# Reshaping a minibinder for a Catonella acetyltransferase

The target was a GNAT family acetyltransferase from Catonella.

Target sequence: MRIETKRFIIRKMKESDAEALFAMFSDAETMRFIEPVFTFEKTKKFIKEAGLCEEPLVWALEEKKTGRVIGQIIFHKYDDKRYEIGWIINKAYWHLGIADEVTKALIDFANENNINGLIIECAGAQEITKHIAKKNGFNMISEGGLSIFEKFCN

Starting binder: MSLMEKMVEFVRNLIKNANLDELEKLDEEERRRYFLEKIKEVKEDDDDDDDDDELEEKLMRVYFFFKIQLKIAIQEKKKQ

Modelled complex:
Amino acid sequence: MRIETKRFIIRKMKESDAEALFAMFSDAETMRFIEPVFTFEKTKKFIKEAGLCEEPLVWALEEKKTGRVIGQIIFHKYDDKRYEIGWIINKAYWHLGIADEVTKALIDFANENNINGLIIECAGAQEITKHIAKKNGFNMISEGGLSIFEKFCN
Amino acid sequence: MSLMEKMVEFVRNLIKNANLDELEKLDEEERRRYFLEKIKEVKEDDDDDDDDDELEEKLMRVYFFFKIQLKIAIQEKKKQ
């Protein structure tokens, strides 16, 4: 999978992405609602297991202007009909409309590739994530400590 | 060992010892219920001061860890 947006490329991970991804995954604020922080060793293992496998679960978000990896994109099968999407963005790049830009590109990709639906899962306290989901036409299908959003793609 | 560290270690062992063929058959809601039932086995120390909101936040982070680690484990098994 290779998806281009105005500013970014969503692409398969490389082993050389480890330092950029580690800078994000080791930051407590960035990972607060996502997972416990990673060591560098865990980051390298995660890239190999989740990013370089035959059916990747996660992808690199590369900035075209600089060639820098500034995020991780979640994109993998959720069930027989739906894919899960998500993002983790380097906090130096927050508040620049990046999550919205990526979400729109993933919706377009799903429509072009016969994916029937998209799922976003987030912690109930992730208000920015919930806002982006609603803005892009996702509907909340579960509420609580875990919030689940769904969009039909036809 | 903190509660977070205990829960993470519990999840690692849970997946290591799990019947992955059976878990693969479950949908995501069923896997979440499986996690929520199993994680109850983790004992809190008497001096743990977390309130309900702090506990829920930790639980969700550990759930996301479980979710991705289970998907990785299932994919690794298929390579065999």

Every structure and outcome here was computed, and none was confirmed by experiment.

## 1. Positions 61 and 75

The first design swapped arginine 61 to tryptophan and glutamine 75 to leucine, both in the binder's fourth helix. Arg61 had lain along target residues Arg32 through Pro36, hydrogen bonding to their backbone, while Gln75 bonded to the backbone of target Glu55.

Predicted affinity fell sharply against the starting binder, which remained the reference. No reliable complex emerged, perhaps because neither replacement could reproduce those bonds.

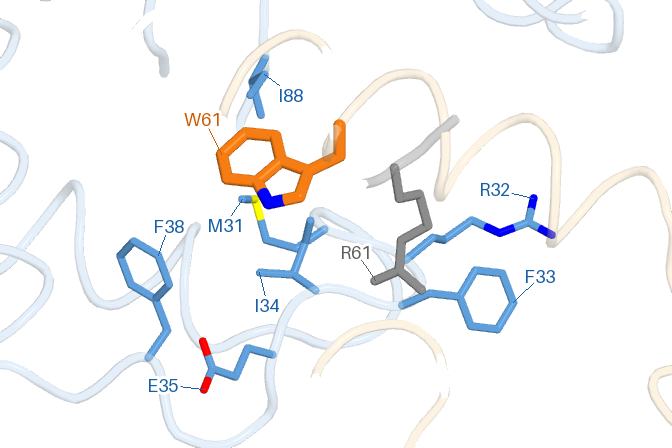
Arginine 61 to tryptophan near target Arg32 through Glu35, with the old side chain gray, the new one orange and target residues blue. These views use one predicted model apiece and draw its polar contacts as dashes; only those that persist from model to model count as bonds in the text.

## 2. Positions 28 and 61

Next came glutamate 28 to valine, in the third helix against target Tyr78, and arginine 61 to isoleucine, beside the target's Phe33 to Pro36 loop.

This form was predicted to grip much less tightly. Val28 still touched Tyr78, but Ile61 reached only Phe33 and Glu35, and its hydrocarbon side chain could not bond to the backbone, a plausible cause.

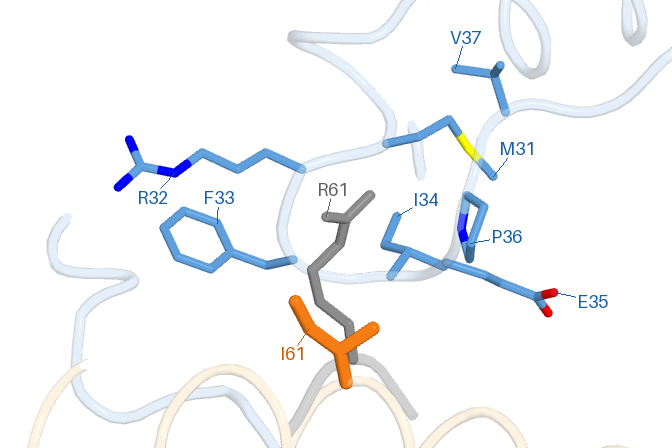
Arginine 61 to isoleucine beside target Met31 through Val37.

## 3. Positions 13, 44, 61 and 76

This design swapped asparagine 13 to proline, glutamate 44 to aspartate, arginine 61 to glycine and glutamate 76 to glutamine. Only Arg61 had made substantial contact, though Glu76 grazed target Glu49.

Modelled affinity dropped far below the reference, with no dependable placement. Glycine removed the side chain at 61, and both it and proline could have weakened their helices.

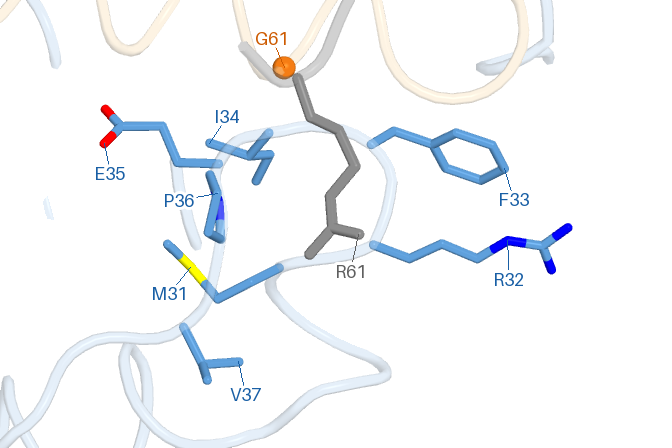
Arginine 61 to glycine, overlaid on the earlier pose beside target Met31 through Val37.

## 4. Positions 60, 63, 64 and 65

Methionine 60 went to histidine, and tyrosine 63, phenylalanine 64 and phenylalanine 65 each to asparagine. Met60, Tyr63 and Phe64 had gathered around target Leu146, with Phe64 also reaching Ile34, Cys122 and Ala123. Phe65 rested on target Glu35.

The design ranked far below the reference in predicted binding. His60 and Asn65 found hydrogen bonds to target Ala123 and Glu35, respectively, but Asn63 lost contact and Asn64 only brushed Ile34. The new bonds apparently could not replace the aromatic packing.

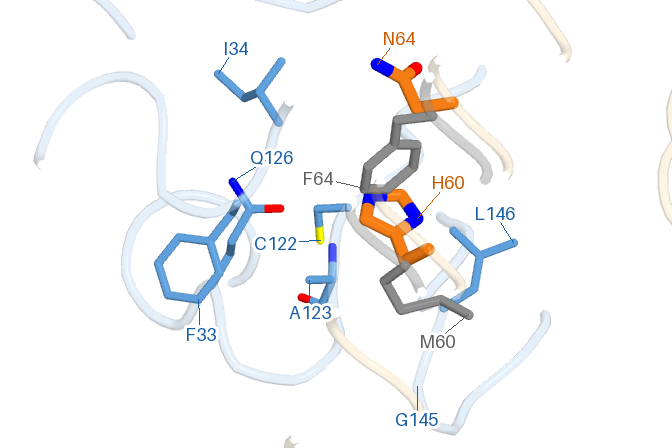
Methionine 60 to histidine and phenylalanine 64 to asparagine near target Ile34, Ala123 and Leu146.

## 5. Positions 61, 63, 67 and 68

The swaps were arginine 61 to lysine, tyrosine 63 to histidine, lysine 67 to arginine and isoleucine 68 to glutamate. Alongside Arg61's loop contacts and Tyr63's on Leu146, Lys67 had formed salt bridges with target Glu84 and Glu121, and Ile68 had touched target Leu57.

The combination was predicted to lower affinity severely and gave no trustworthy pose. Preserving the positive charges was not enough, and placing glutamate against a leucine may have been costly.

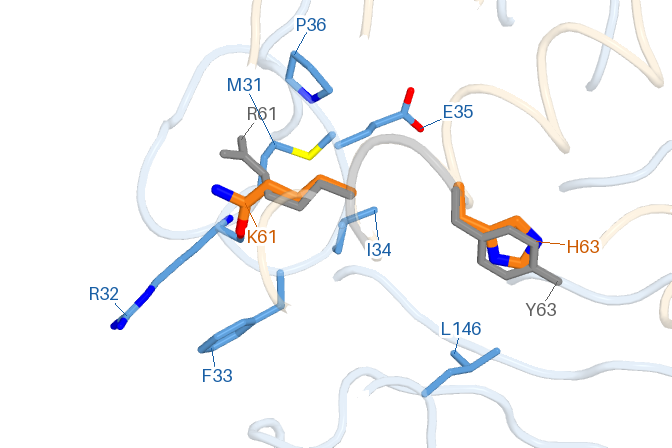
Arginine 61 to lysine and tyrosine 63 to histidine near target Met31 through Pro36 and Leu146.

## 6. Positions 28 and 72

This design swapped glutamate 28 to isoleucine, beside target Tyr78, and isoleucine 72 to leucine, against the target helix bearing Glu49 and Ala50.

Its predicted grip was weaker. Both positions kept their partners and Leu72 added target Leu57, but binder Gln75 lost its hold on Glu55 and Leu57. Leucine's different branching may have displaced this neighbor.

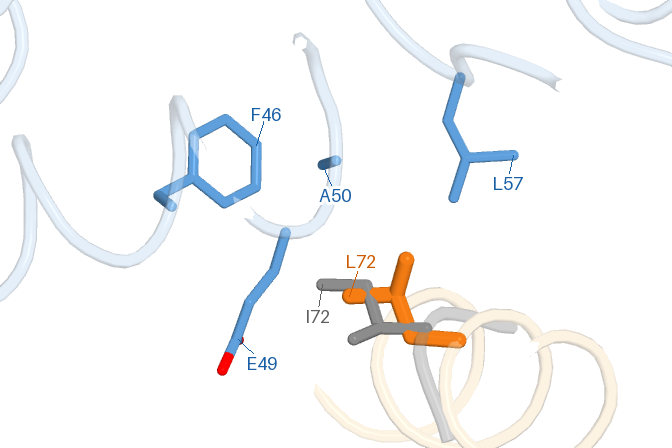
Isoleucine 72 to leucine among target Phe46, Glu49, Ala50 and Leu57.

## 7. Positions 32, 57, 64 and 75

Here arginine 32 went to alanine, glutamate 57 to leucine, phenylalanine 64 to methionine and glutamine 75 to glutamate. Binder Arg32 and Phe64 had touched target Leu146, Glu57 had paired with the target's own Arg32, and Gln75 had bonded to target Glu55's backbone.

Computed affinity decreased steeply, and the complex could not be placed with confidence. Giving up a salt bridge and an aromatic ring together may have been too much.

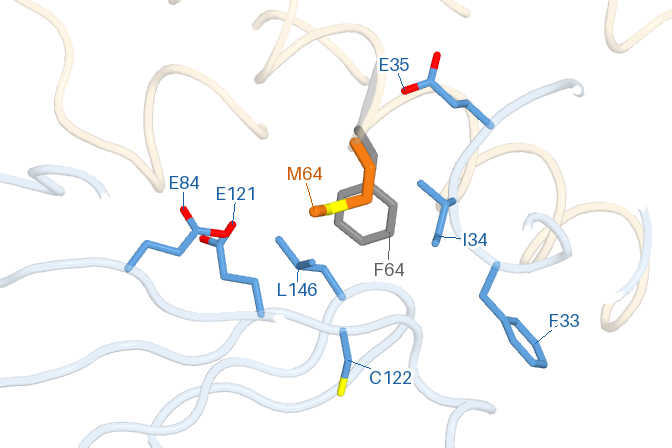
Phenylalanine 64 to methionine near target Ile34, Cys122 and Leu146.

## 8. Positions 63, 64, 72 and 76

The swaps were tyrosine 63 to phenylalanine and phenylalanine 64 to tyrosine, both beside target Leu146, plus isoleucine 72 to alanine and glutamate 76 to arginine, both near target Glu49.

The predictions ranked this design far beneath the reference, without a convincing pose. A hydroxyl might fit poorly in Phe64's largely nonpolar niche, though shrinking Ile72 could also have mattered.

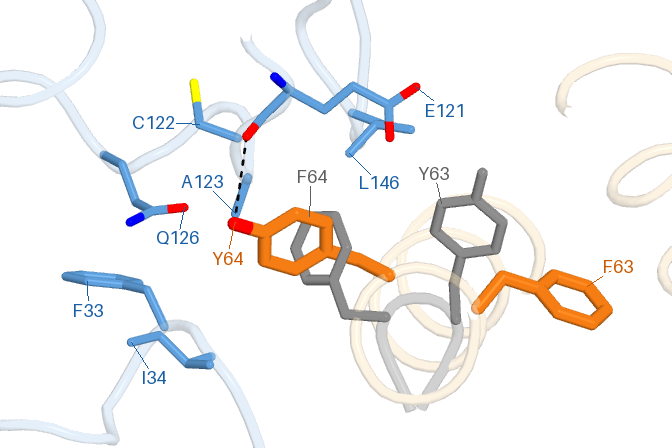
Phenylalanine 64 to tyrosine and tyrosine 63 to phenylalanine near target Ile34, Glu121 and Leu146.

## 9. Positions 4, 61, 68 and 71

This design swapped methionine 4 to leucine, arginine 61 to glutamine, isoleucine 68 to methionine and lysine 71 to leucine. The old residues had touched the target's Pro36, Arg32 to Pro36 stretch, Leu57 and His76, respectively.

The set was predicted to enhance affinity and became the reference. Gln61 bonded to the backbone of target Met31 and Arg32, suggesting that a neutral amide could serve here. Met68 reached target Phe46 as well as Leu57, plausibly extending the hydrophobic packing, while Leu4 and Leu71 kept their positions' partners. No swap could be credited alone.

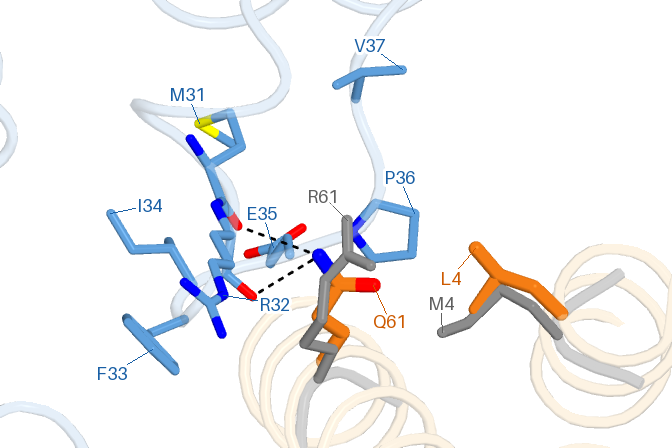
Arginine 61 to glutamine and methionine 4 to leucine near target Met31 through Val37.

## 10. Positions 2, 4, 28 and 60

Serine 2 went to aspartate, leucine 4 to glutamate, glutamate 28 to glycine and methionine 60 to glutamate. Ser2 had no steady partner, Leu4 touched target Pro36, Glu28 touched Tyr78, and Met60 covered Gly145 and Leu146.

This form was expected to hold less tightly. Glu60 left Leu146 for Ala123, Gly28 hardly reached Tyr78, and binder Glu57 lost its salt bridge. Added negative charge may also have suited this acid-rich surface poorly.

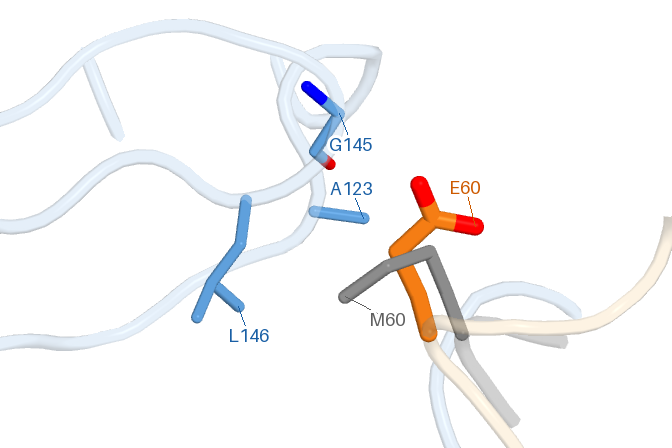
Methionine 60 to glutamate beside target Ala123, Gly145 and Leu146.

## 11. Positions 4 and 57

This design returned leucine 4 to methionine, beside target Pro36, and swapped glutamate 57 to glutamine, at the salt bridge with target Arg32.

Predicted affinity roughly matched the reference, which stayed in place. Met4 kept Pro36 and Gln57 hydrogen bonded to Arg32, so a neutral polar partner seemed sufficient.

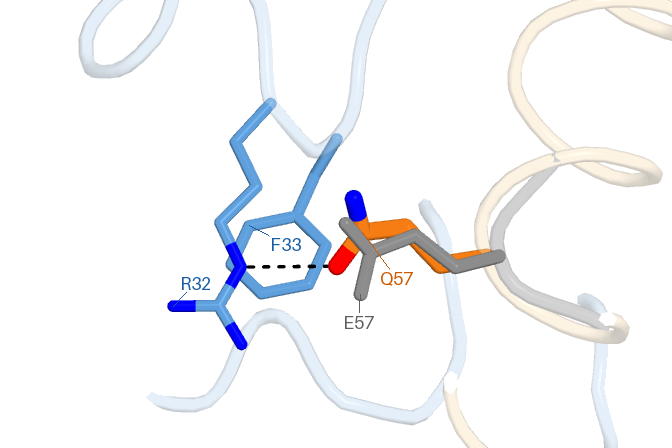
Glutamate 57 to glutamine beside target Arg32 and Phe33.

## 12. Positions 64, 65, 67 and 71

The swaps were phenylalanine 64 to histidine, phenylalanine 65 to glutamine, lysine 67 to proline and leucine 71 to methionine. Phe64 had occupied its niche by target Ile34, Phe65 touched Glu35 and Lys42, Lys67 paired with Glu84 and Glu121, and Leu71 met His76.

The design placed far below the reference in modelled binding, and no credible complex formed. Proline removed the charge at 67 and probably disrupted the main binding helix.

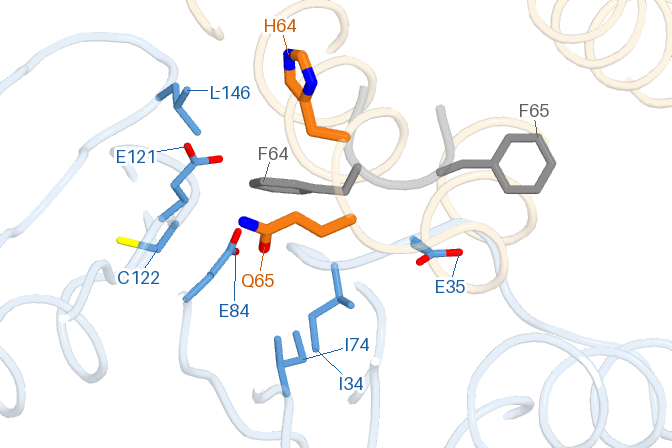
Phenylalanine 64 to histidine and phenylalanine 65 to glutamine, overlaid on the earlier pose near target Ile34, Glu35 and Leu146.

## 13. Positions 32 and 72

Binder arginine 32, against target Leu146, went to tryptophan, and isoleucine 72, against Glu49 and Ala50, went to tyrosine.

The pair was predicted to reduce affinity greatly. Trp32 kept Leu146 and added Gly145, while Tyr72 lost Ala50. Tyrosine may have fitted that helix poorly, but the contacts did not explain so large a drop.

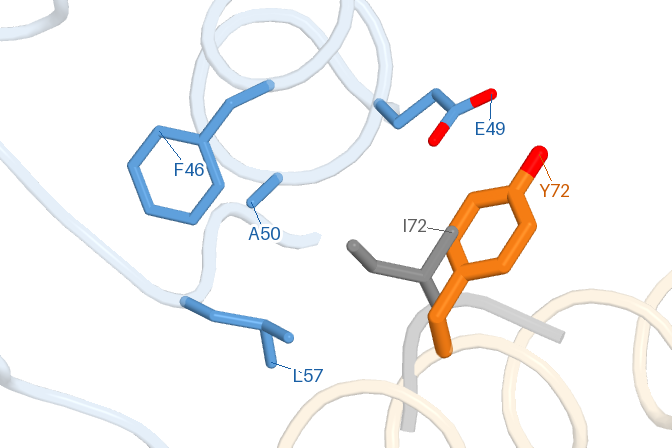
Isoleucine 72 to tyrosine near target Phe46, Glu49, Ala50 and Leu57.

## 14. Positions 32 and 64

This design swapped arginine 32 to glutamate and phenylalanine 64 to alanine. Both had touched target Leu146, and Phe64 also met Ile34 and Cys122.

The modelled grip was much looser. Glu32 had no steady contact, Ala64 only skimmed Ile34 and Glu35, and binder Lys67 lost target Glu84. Emptying the niche and adding acid near target Glu121 probably both hurt.

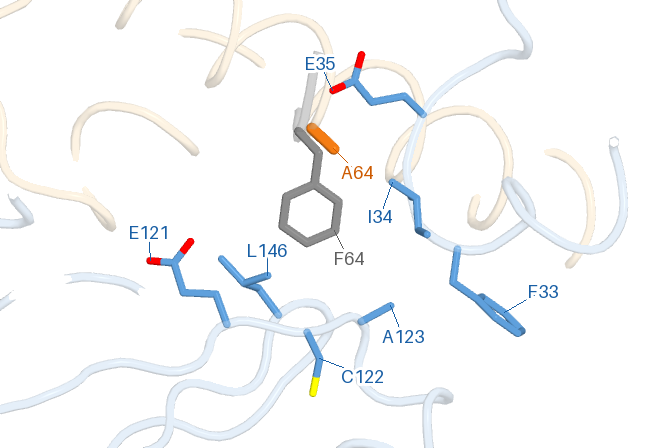
Phenylalanine 64 to alanine near target Ile34, Cys122 and Leu146.

## 15. Positions 60, 68, 71 and 72

The swaps were methionine 60 to tryptophan, methionine 68 to tyrosine, leucine 71 to valine and isoleucine 72 to methionine. In order, these had touched target Gly145 and Leu146, Phe46 and Leu57, His76, and Glu49 and Ala50.

Predicted affinity fell far short of the reference. Tyr68 bonded to His76 but lost Phe46, which Met72 picked up, and Val71 moved to Leu57. Trp60 kept its partners, but binder Tyr63 lost Leu146, possibly through crowding.

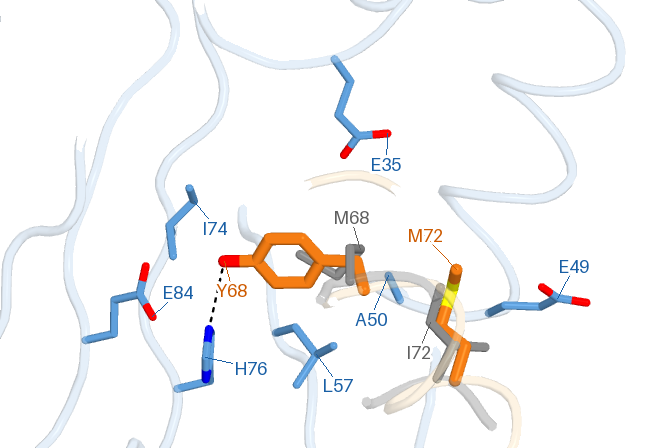
Methionine 68 to tyrosine and isoleucine 72 to methionine near target Glu49, Ala50, Leu57 and His76.

## 16. Positions 28 and 36

This design swapped glutamate 28 to proline and leucine 36 to phenylalanine, both in the third helix. Glu28 had rested on target Tyr78, while Leu36 had no steady target contact.

It ranked above the reference in predicted binding and replaced it. Pro28 lay against Tyr78 and Asp79, and binder Arg32 left Leu146 to bond with Tyr78 and touch Ile148. Since valine, isoleucine and glycine at 28 had appeared in weaker designs, proline's rigid ring may have mattered more than removing the charge. Phe36 stayed off the target but could have helped indirectly.

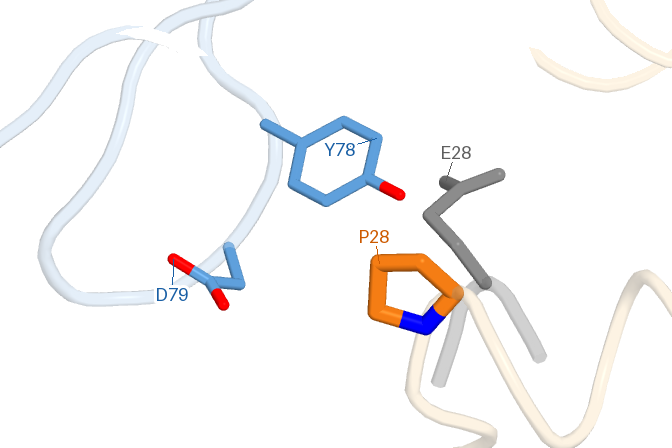
Glutamate 28 to proline beside target Tyr78 and Asp79.

## What this target wants

Design 16 was the best overall, with a confidently predicted interface. It carried Leu4, Gln61, Met68 and Leu71 from design 9, plus Pro28 and Phe36.

Final binder: MSLLEKMVEFVRNLIKNANLDELEKLDPEERRRYFFEKIKEVKEDDDDDDDDDELEEKLMQVYFFFKMQLLIAIQEKKKQ

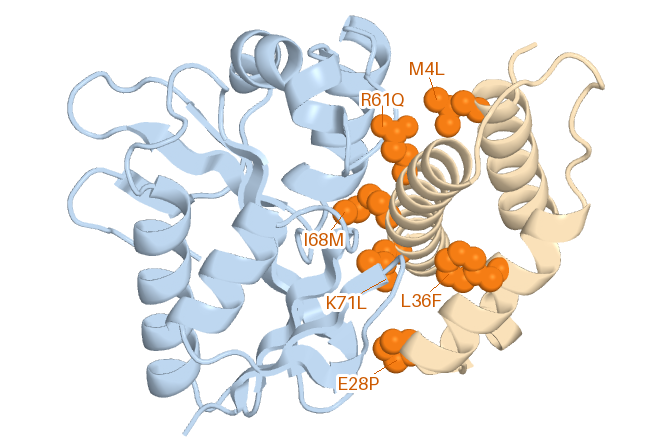
The whole final complex, with the target pale blue, the binder pale orange and side chains changed from the start as orange spheres.

The predictions favored a fourth helix with a hydrophobic center: Phe64 among target Ile34, Cys122 and Leu146, flanked by Met60, Tyr63 and Phe65. Farther along, they favored nonpolar Met68, Leu71 and Ile72 over the target's Phe46, Ala50, Leu57 and His76.

Around that center, they favored glutamine at 61 and 75 for bonding to target backbone, glutamate or glutamine at 57 facing target Arg32, and lysine at 67 beside Glu84 and Glu121. Elsewhere, binder Pro28 and Arg32 suited target Tyr78, and either leucine or methionine at 4 suited Pro36.

The predictions argued against replacing Phe64 or Ile72, using glycine or hydrophobic residues at 61, adding acids at 32, 60 or 68, and putting proline inside the fourth helix. Because swaps always came in groups, these preferences remained inferences about individual positions.